Substitutions in a nanobody designed against a glutaredoxin domain-containing protein

The starting design was a 117-residue nanobody that could not be placed with any confidence on its target, a glutaredoxin domain-containing protein from Bacillota. All structures and binding effects described here were computed, and none was measured.

The target sequence: MQTRIADRKKFFKRKELHMKVVMYGTKACPDCVEAEEILKEKGIQYLYMEFSDNIGYLKRFLTLRDTNPIFDEVKENHWVGVPCFQFQDGSLSLDIDEVVKRAEEEA

The starting nanobody: QLQLVESGGGLVQAGGSMRLSCAASGSINVSRVGWHRQAPGKQRELVAAIVRDRTDYDDSVKGRFTISRDNTKNTVYLQMNSLKVEDTAVYYCAKALSINGNWVYYWGQGTQVTVSS

Predicted complex (target, then binder):
Amino acid sequence: MQTRIADRKKFFKRKELHMKVVMYGTKACPDCVEAEEILKEKGIQYLYMEFSDNIGYLKRFLTLRDTNPIFDEVKENHWVGVPCFQFQDGSLSLDIDEVVKRAEEEA
Amino acid sequence: QLQLVESGGGLVQAGGSMRLSCAASGSINVSRVGWHRQAPGKQRELVAAIVRDRTDYDDSVKGRFTISRDNTKNTVYLQMNSLKVEDTAVYYCAKALSINGNWVYYWGQGTQVTVSS
């Protein structure tokens, strides 16, 4: 089983559908509740920046929302733009299918 | 940009069967995907949808049509049995995302199904 360059007995463990992703949202949003259920069902490791737990999470989200073009339609239509997912490479998606796809590709 | 391409349509006699396929250029595994149809002179209407492990069917097709999904192929199917002339329509594949309660749809270009008596 391969790793970086050299093989070792402690190779990469095949992690099933685990990946690190940050989810921004709030329990007041039914789409966010559903997204979290999907992450749990698929065994995807996530950090939930739930806005009601800490105003700092909302501030982080707004910075992303104000600086990323994936929110252009969201802002034009005056939508909030949640659930929002941020991957370890810093890239963003509003599409839970992309989160599941990346988790499957890492397995 | 996500693309959806329908196939499998054509001419079929009443009482017959037909299977439609919808190939997606990206993932459709957990979001709402389904089939809509538009008969001549009518509005586009939902036929069947699948989201995760739940399915939803229009009453006019229950028991006759079955929606299914192959996650390894990013493909959604509509198995249509006991076809009626009233099922004649252009069938469209669609993916729907809900962003804070607002639906955004991605549509295919459609495939014609014609049921002859």
């Amino acid at each position: 089983m391969q790793t970086r360059i050299a093989d070792r007995k402690k190779f990469f463990k095949r992690k099933e559908l685990h990946m690190k992703v940050v989810m921004y949202g709030t329990k007041a949003c039914p789409d966010c509740v559903e997204a979290e259920e999907i992450l749990k069902e698929k065994g995807i490791q996530y950090l939930y920046m739930e806005f009601s737990d800490n105003i700092g999470y909302l501030k982080r989200f707004l910075t992303l929302r104000d600086t990323n073009p994936i929110f252009d339609e969201v802002k034009e239509n005056h939508w909030v733009g949640v659930p929002c997912f941020q991957f370890q490479d810093g890239s963003l998606s509003l599409d839970i299918d992309e989160v599941v796809k990346r988790a499957e590709e890492e397995a | 940009q996500l693309q959806l391409v329908e196939s499998g349509g054509g001419l079929v006699q009443a009482g017959g069967s037909m299977r439609l396929s919808c190939a997606a250029s990206g993932s459709i595994n957990v979001s709402r995907v389904g089939w809509h149809r538009q008969a001549p002179g009518k509005q586009r209407e939902l036929v069947a949808a699948i989201v995760r492990d739940r399915t939803d069917y229009d009453d006019s097709v229950k028991g006759r049509f079955t929606i299914s999904r192959d996650n390894t192929k990013n493909t959604v199917y509509l198995q249509m049995n006991s076809l009626k002339v009233e099922d004649t329509a252009v069938y469209y594949c669609a993916k729907a995302l809900s962003i804070n309660g607002n639906w955004v749809y991605y549509w295919g270009q459609g495939t014609q199904v014609t049921v002859s008596s």

Residues are numbered sequentially along each chain, without an antibody scheme. Each mutant was compared with its parent, the best design up to that point.

For I28M, in the nanobody's CDR1, predicted binding was steady. The methionine only grazed target D97, and the parent offered no reliable pose for comparison. I28 stayed.

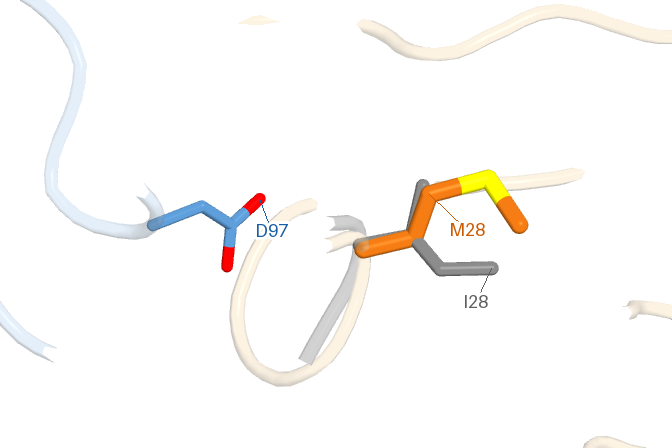
I28M beside target D97, with the old side chain in gray, the new one in orange and the target residue in blue. Each close-up shows one of several predicted models, with close polar atoms joined by dashes; only those that persist from model to model count as bonds in the text.

When R52I was applied in CDR2, binding was expected to weaken. The substitution traded a long, positively charged side chain for a branched hydrocarbon, but neither form had a dependable pose, so no particular contact could be blamed. R52 was kept.

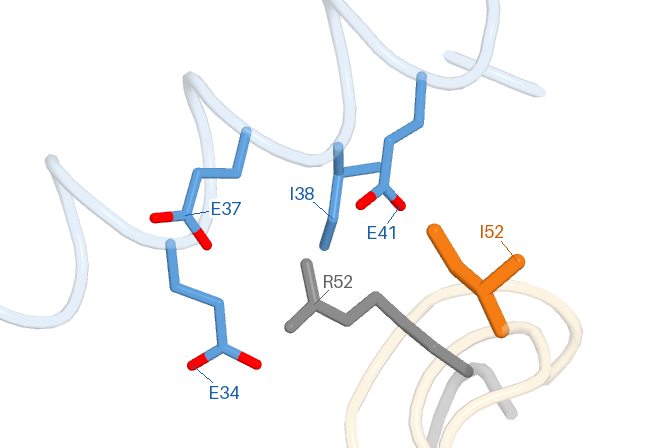
R52I with target E34, E37, I38 and E41.

V30Y, in CDR1, improved predicted binding over the parent, and the nanobody now took up a defined position. The tyrosine lay against target I38, K42 and V100, all in helices, while its backbone hydrogen-bonded to target D97. A broad ring probably covered this patch, including the hydrocarbon stem of the lysine, better than a short valine could. This mutant became the parent.

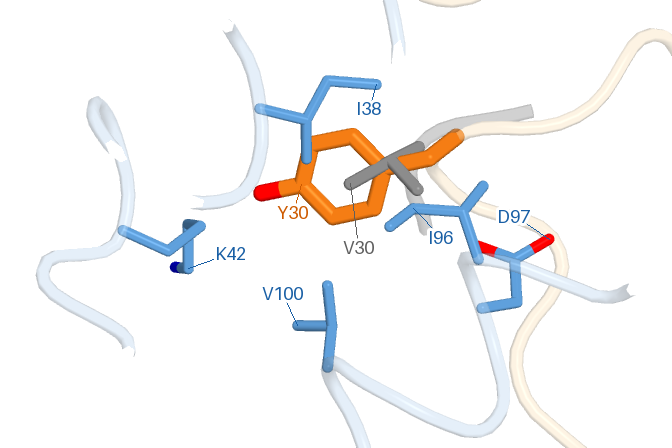
V30Y with target I38, K42, I96, D97 and V100.

The S31R form, changed at the next CDR1 position, was predicted to perform worse than the parent. Serine had hydrogen-bonded to target D97 through both backbone and side chain, whereas with arginine the pose became uncertain. Despite its complementary charge, arginine was perhaps too long to replace that close hydroxyl contact. S31 stayed.

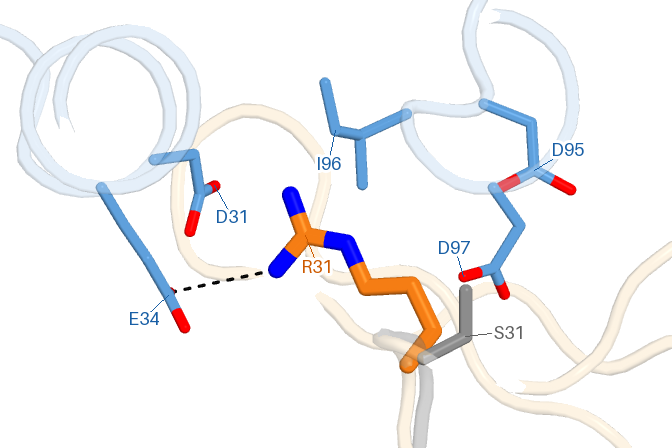
S31R with target D31, E34, D95, I96 and D97.

For K95R, in CDR3, computed binding was lower. The lysine had formed salt bridges with target D95 and D97, and the arginine mutant could not be placed reliably. Since the charge was conserved, the shape of the charged group seemed to matter too.

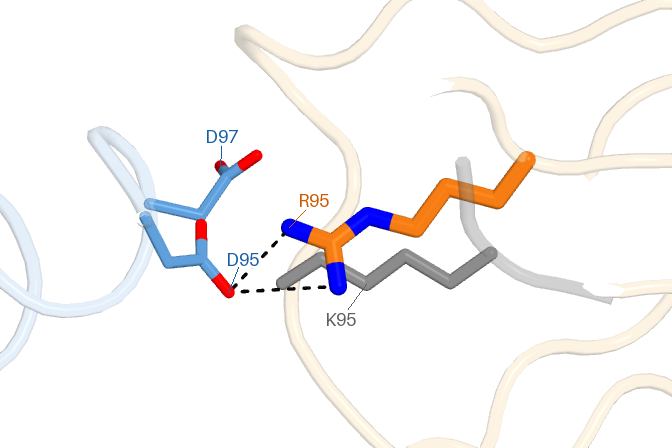
K95R with target D95 and D97.

With K95L at the same position, binding was expected to weaken sharply. Leucine could make neither salt bridge, and again no clear pose emerged. Together, the two mutants suggested that the target's aspartate pair needed a positive charge, preferably the compact ammonium group of lysine. K95 was retained.

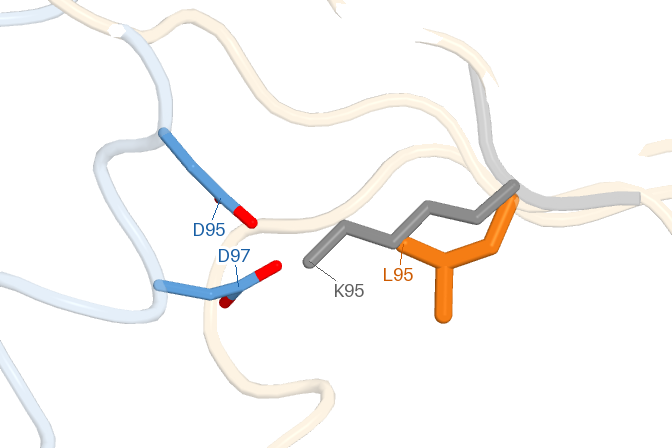
K95L laid onto the parent's pose, with target D95 and D97.

N100D, in CDR3, greatly improved predicted binding. The asparagine had rested against target C29, with its backbone hydrogen-bonded to target D31 and to the backbone of target V82. Aspartate kept both bonds, packed against target V80 and V82, and added side-chain hydrogen bonds to the backbone of target V80, G81 and V82.

Backbone NH groups in a loop can cradle a carboxylate, which probably explained the gain. The contact with target C29 disappeared, as did one between nanobody I99 and target L94. N100D was carried forward with V30Y.

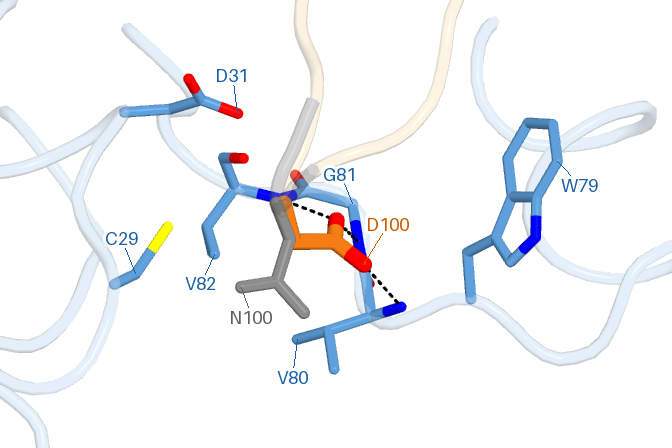
N100D with target C29, D31, W79, V80, G81 and V82.

The W103Y form, also altered in CDR3, performed better than the parent in the predictions. Both rings merely brushed target E73 and W79, while nanobody S98 exchanged a hydrogen bond to target D31 for a packing contact. These small shifts did not explain the improvement. W103Y joined the parent.

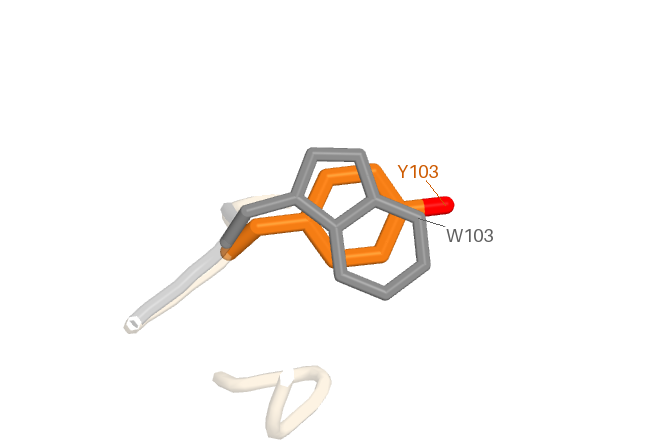
W103Y, with no target residue near enough to be drawn.

For I99N, in CDR3, predicted binding was far lower. Isoleucine had sat against target G81 and L94. Asparagine instead touched target G81 and V82 and hydrogen-bonded to their backbone, while nanobody D100 lost its bonds to target V80 and G81 and its packing against V80. The new amide apparently competed with its neighbour for the same loop, besides giving up a hydrophobic contact. I99 stayed.

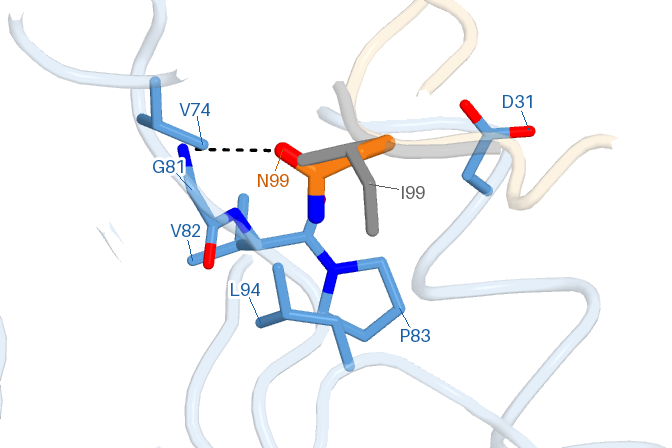
I99N with target D31, V74, G81, V82, P83 and L94.

When S98R was introduced in CDR3, binding was expected to weaken. Arginine kept the serine's contact with target D31 and added a salt bridge to it. That ion pair may not have repaid the cost of accommodating a much larger side chain, and the substitution was dropped.

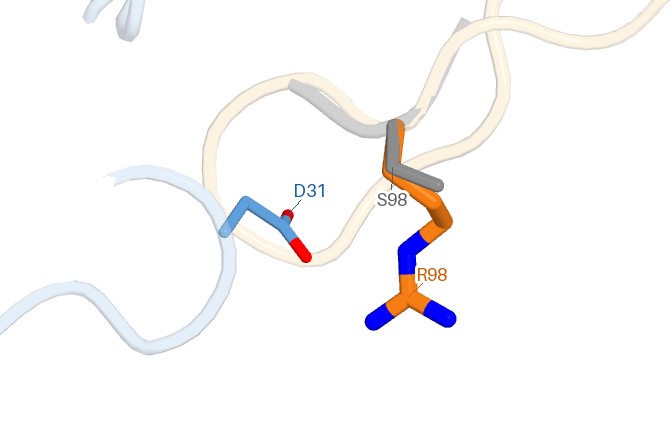
S98R with target D31.

S98I lowered computed binding relative to the parent. Isoleucine still met target D31, and contacts appeared between nanobody Y30 and target I96 and between nanobody R52 and target I38. The contacts gave no reason for the decline, although both mutants at this position were consistent with a preference for a small side chain. S98 remained.

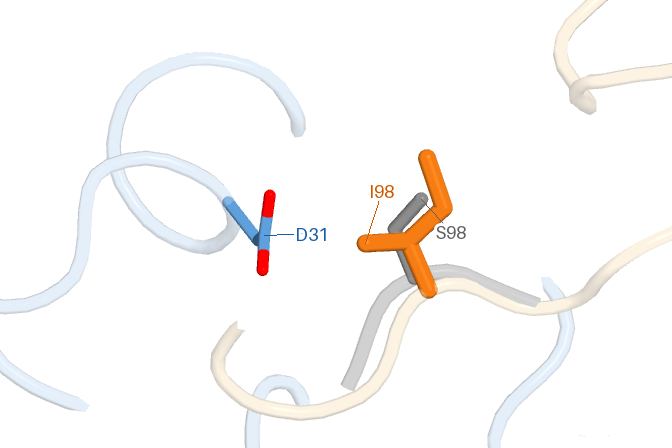
S98I with target D31.

The I99W form was predicted to perform far worse than the parent. Tryptophan kept the contacts with target G81 and L94 and also reached target V74 and V82. Hydrogen bonds appeared from nanobody Y30 to target K42 and from nanobody S98 to target D31. However, nanobody D100 lost its packing and both hydrogen bonds with target V82. Both replacements for I99 had thus disturbed D100, a likely reason why isoleucine remained the preferred residue.

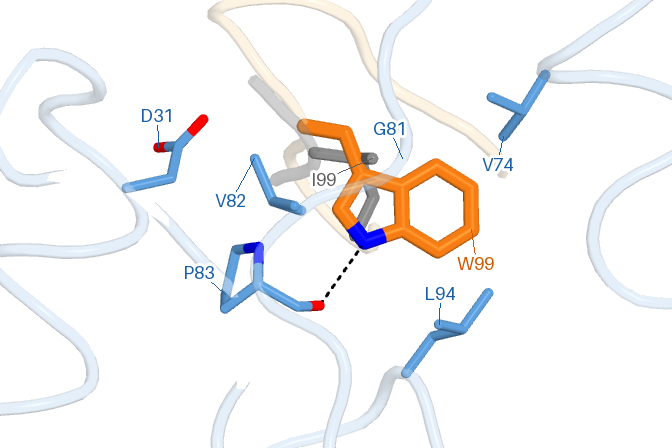
I99W with target D31, V74, G81, V82, P83 and L94.

For S27H, in CDR1, modelled binding was about the same. Serine had touched target D97 and hydrogen-bonded to it. Histidine kept the contact but lost the bond, and reached on to pack against target K101 and hydrogen-bond to target E104. Nanobody S98 switched from packing to hydrogen bonding with target D31, and nanobody I99 picked up target V82. The exchanges seemed to balance, and the parent stood.

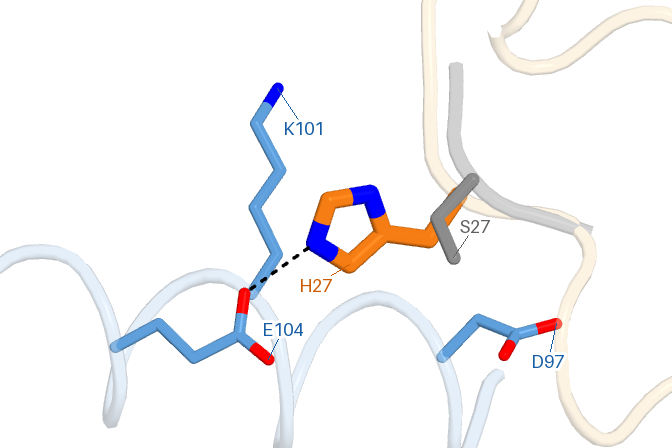
S27H with target D97, K101 and E104.

With N102Q, in CDR3, the interaction was expected to weaken. Asparagine had both leaned on target W79 and hydrogen-bonded to it, whereas glutamine kept only the packing. The extra methylene probably carried the amide out of bonding position, and N102 was kept.

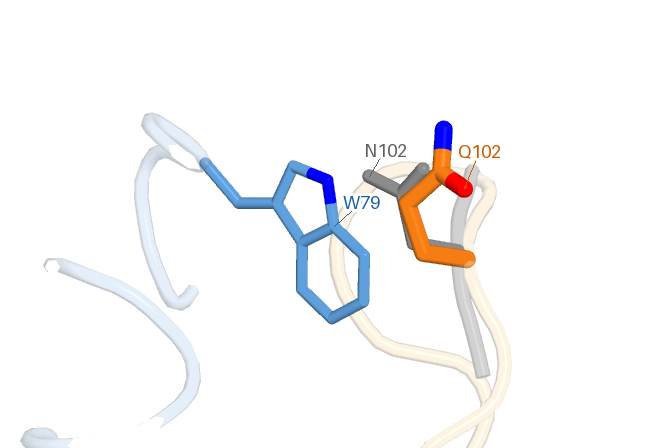
N102Q with target W79.

N29G, in CDR1, held predicted binding steady. The hydrogen bond from this position to target D97 came from the backbone, so glycine could make it too. Nanobody S27 lost its own bond to that aspartate at no evident cost. The parent was unchanged.

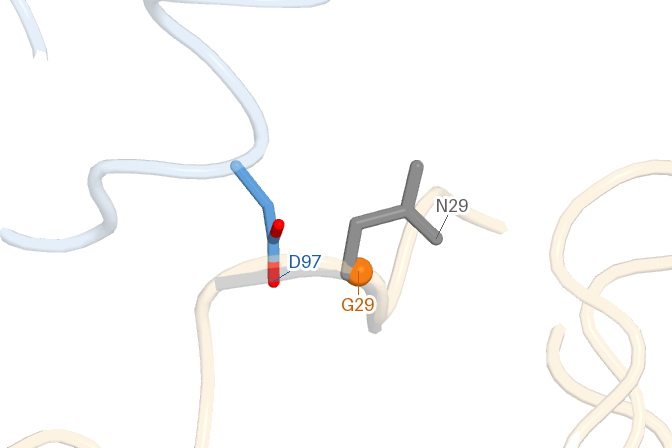
N29G with target D97.

The L97M form, in CDR3, fared worse than the parent in the predictions. Both side chains lay against target L94 and D95, and nanobody S98 again traded packing for a hydrogen bond with target D31. The contacts left the loss unexplained, though the more flexible methionine may have cost more to hold in place. Leucine stayed.

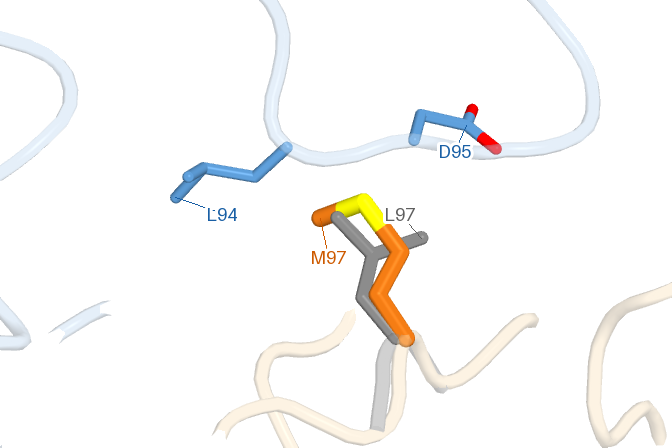
L97M with target L94 and D95.

For S27G, computed binding was essentially unchanged. Glycine lost the serine's hydrogen bond and scarcely reached target D97, while nanobody S98 made the same switch at target D31. As with histidine, the side chain at position 27 seemed to matter little, and the substitution was not carried forward.

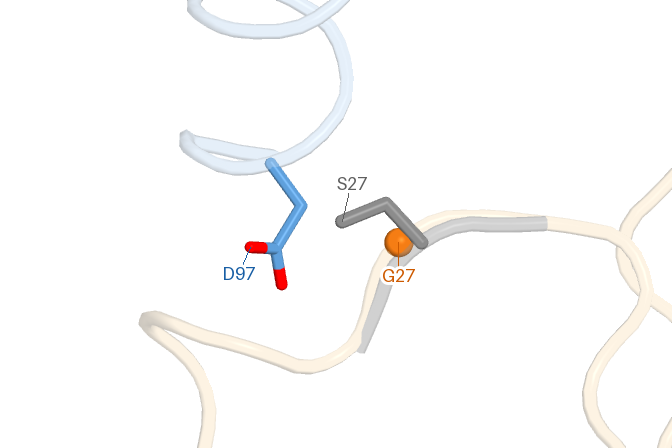
S27G with target D97.

The best design overall combined V30Y, N100D and W103Y. It was predicted to bind far better than the starting nanobody, and its interface was modelled with confidence.

Its sequence: QLQLVESGGGLVQAGGSMRLSCAASGSINYSRVGWHRQAPGKQRELVAAIVRDRTDYDDSVKGRFTISRDNTKNTVYLQMNSLKVEDTAVYYCAKALSIDGNYVYYWGQGTQVTVSS

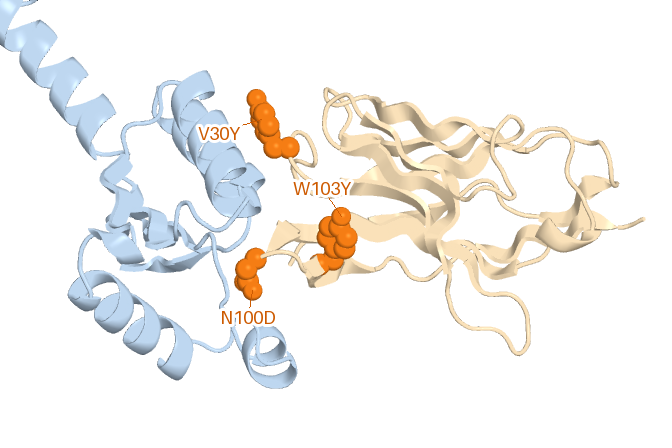
The whole final complex, with the target in pale blue, the nanobody in pale orange and the side chains that differ from the start as orange spheres.

The predictions favored a binder that engaged both the target's helices and its loop from W79 to V82. At the loop they preferred an aspartate at nanobody position 100, bonded to the target backbone, with isoleucine beside it at 99 and asparagine at 102 against target W79. Elsewhere in CDR3 they favored leucine at 97, a small serine at 98 and, for unclear reasons, tyrosine over tryptophan at 103.

On the helices, the predictions favored a tyrosine at nanobody position 30, covering target I38, K42 and V100. The target's acidic residues were met by nanobody S31 at target D97, nanobody K95 between target D95 and D97, and nanobody R52 at target E41. Nanobody R54 also paired with target E34, but was never varied. Nanobody positions 27 and 29 tolerated the substitutions tried, as did 28 in the starting design.

The predictions disfavored replacing the basic residues at nanobody positions 52 and 95, enlarging the serines at 31 and 98, lengthening the amide at 102, and putting anything at 99 that loosened the hold of D100 on the target loop, even when the new side chain made additional contacts of its own.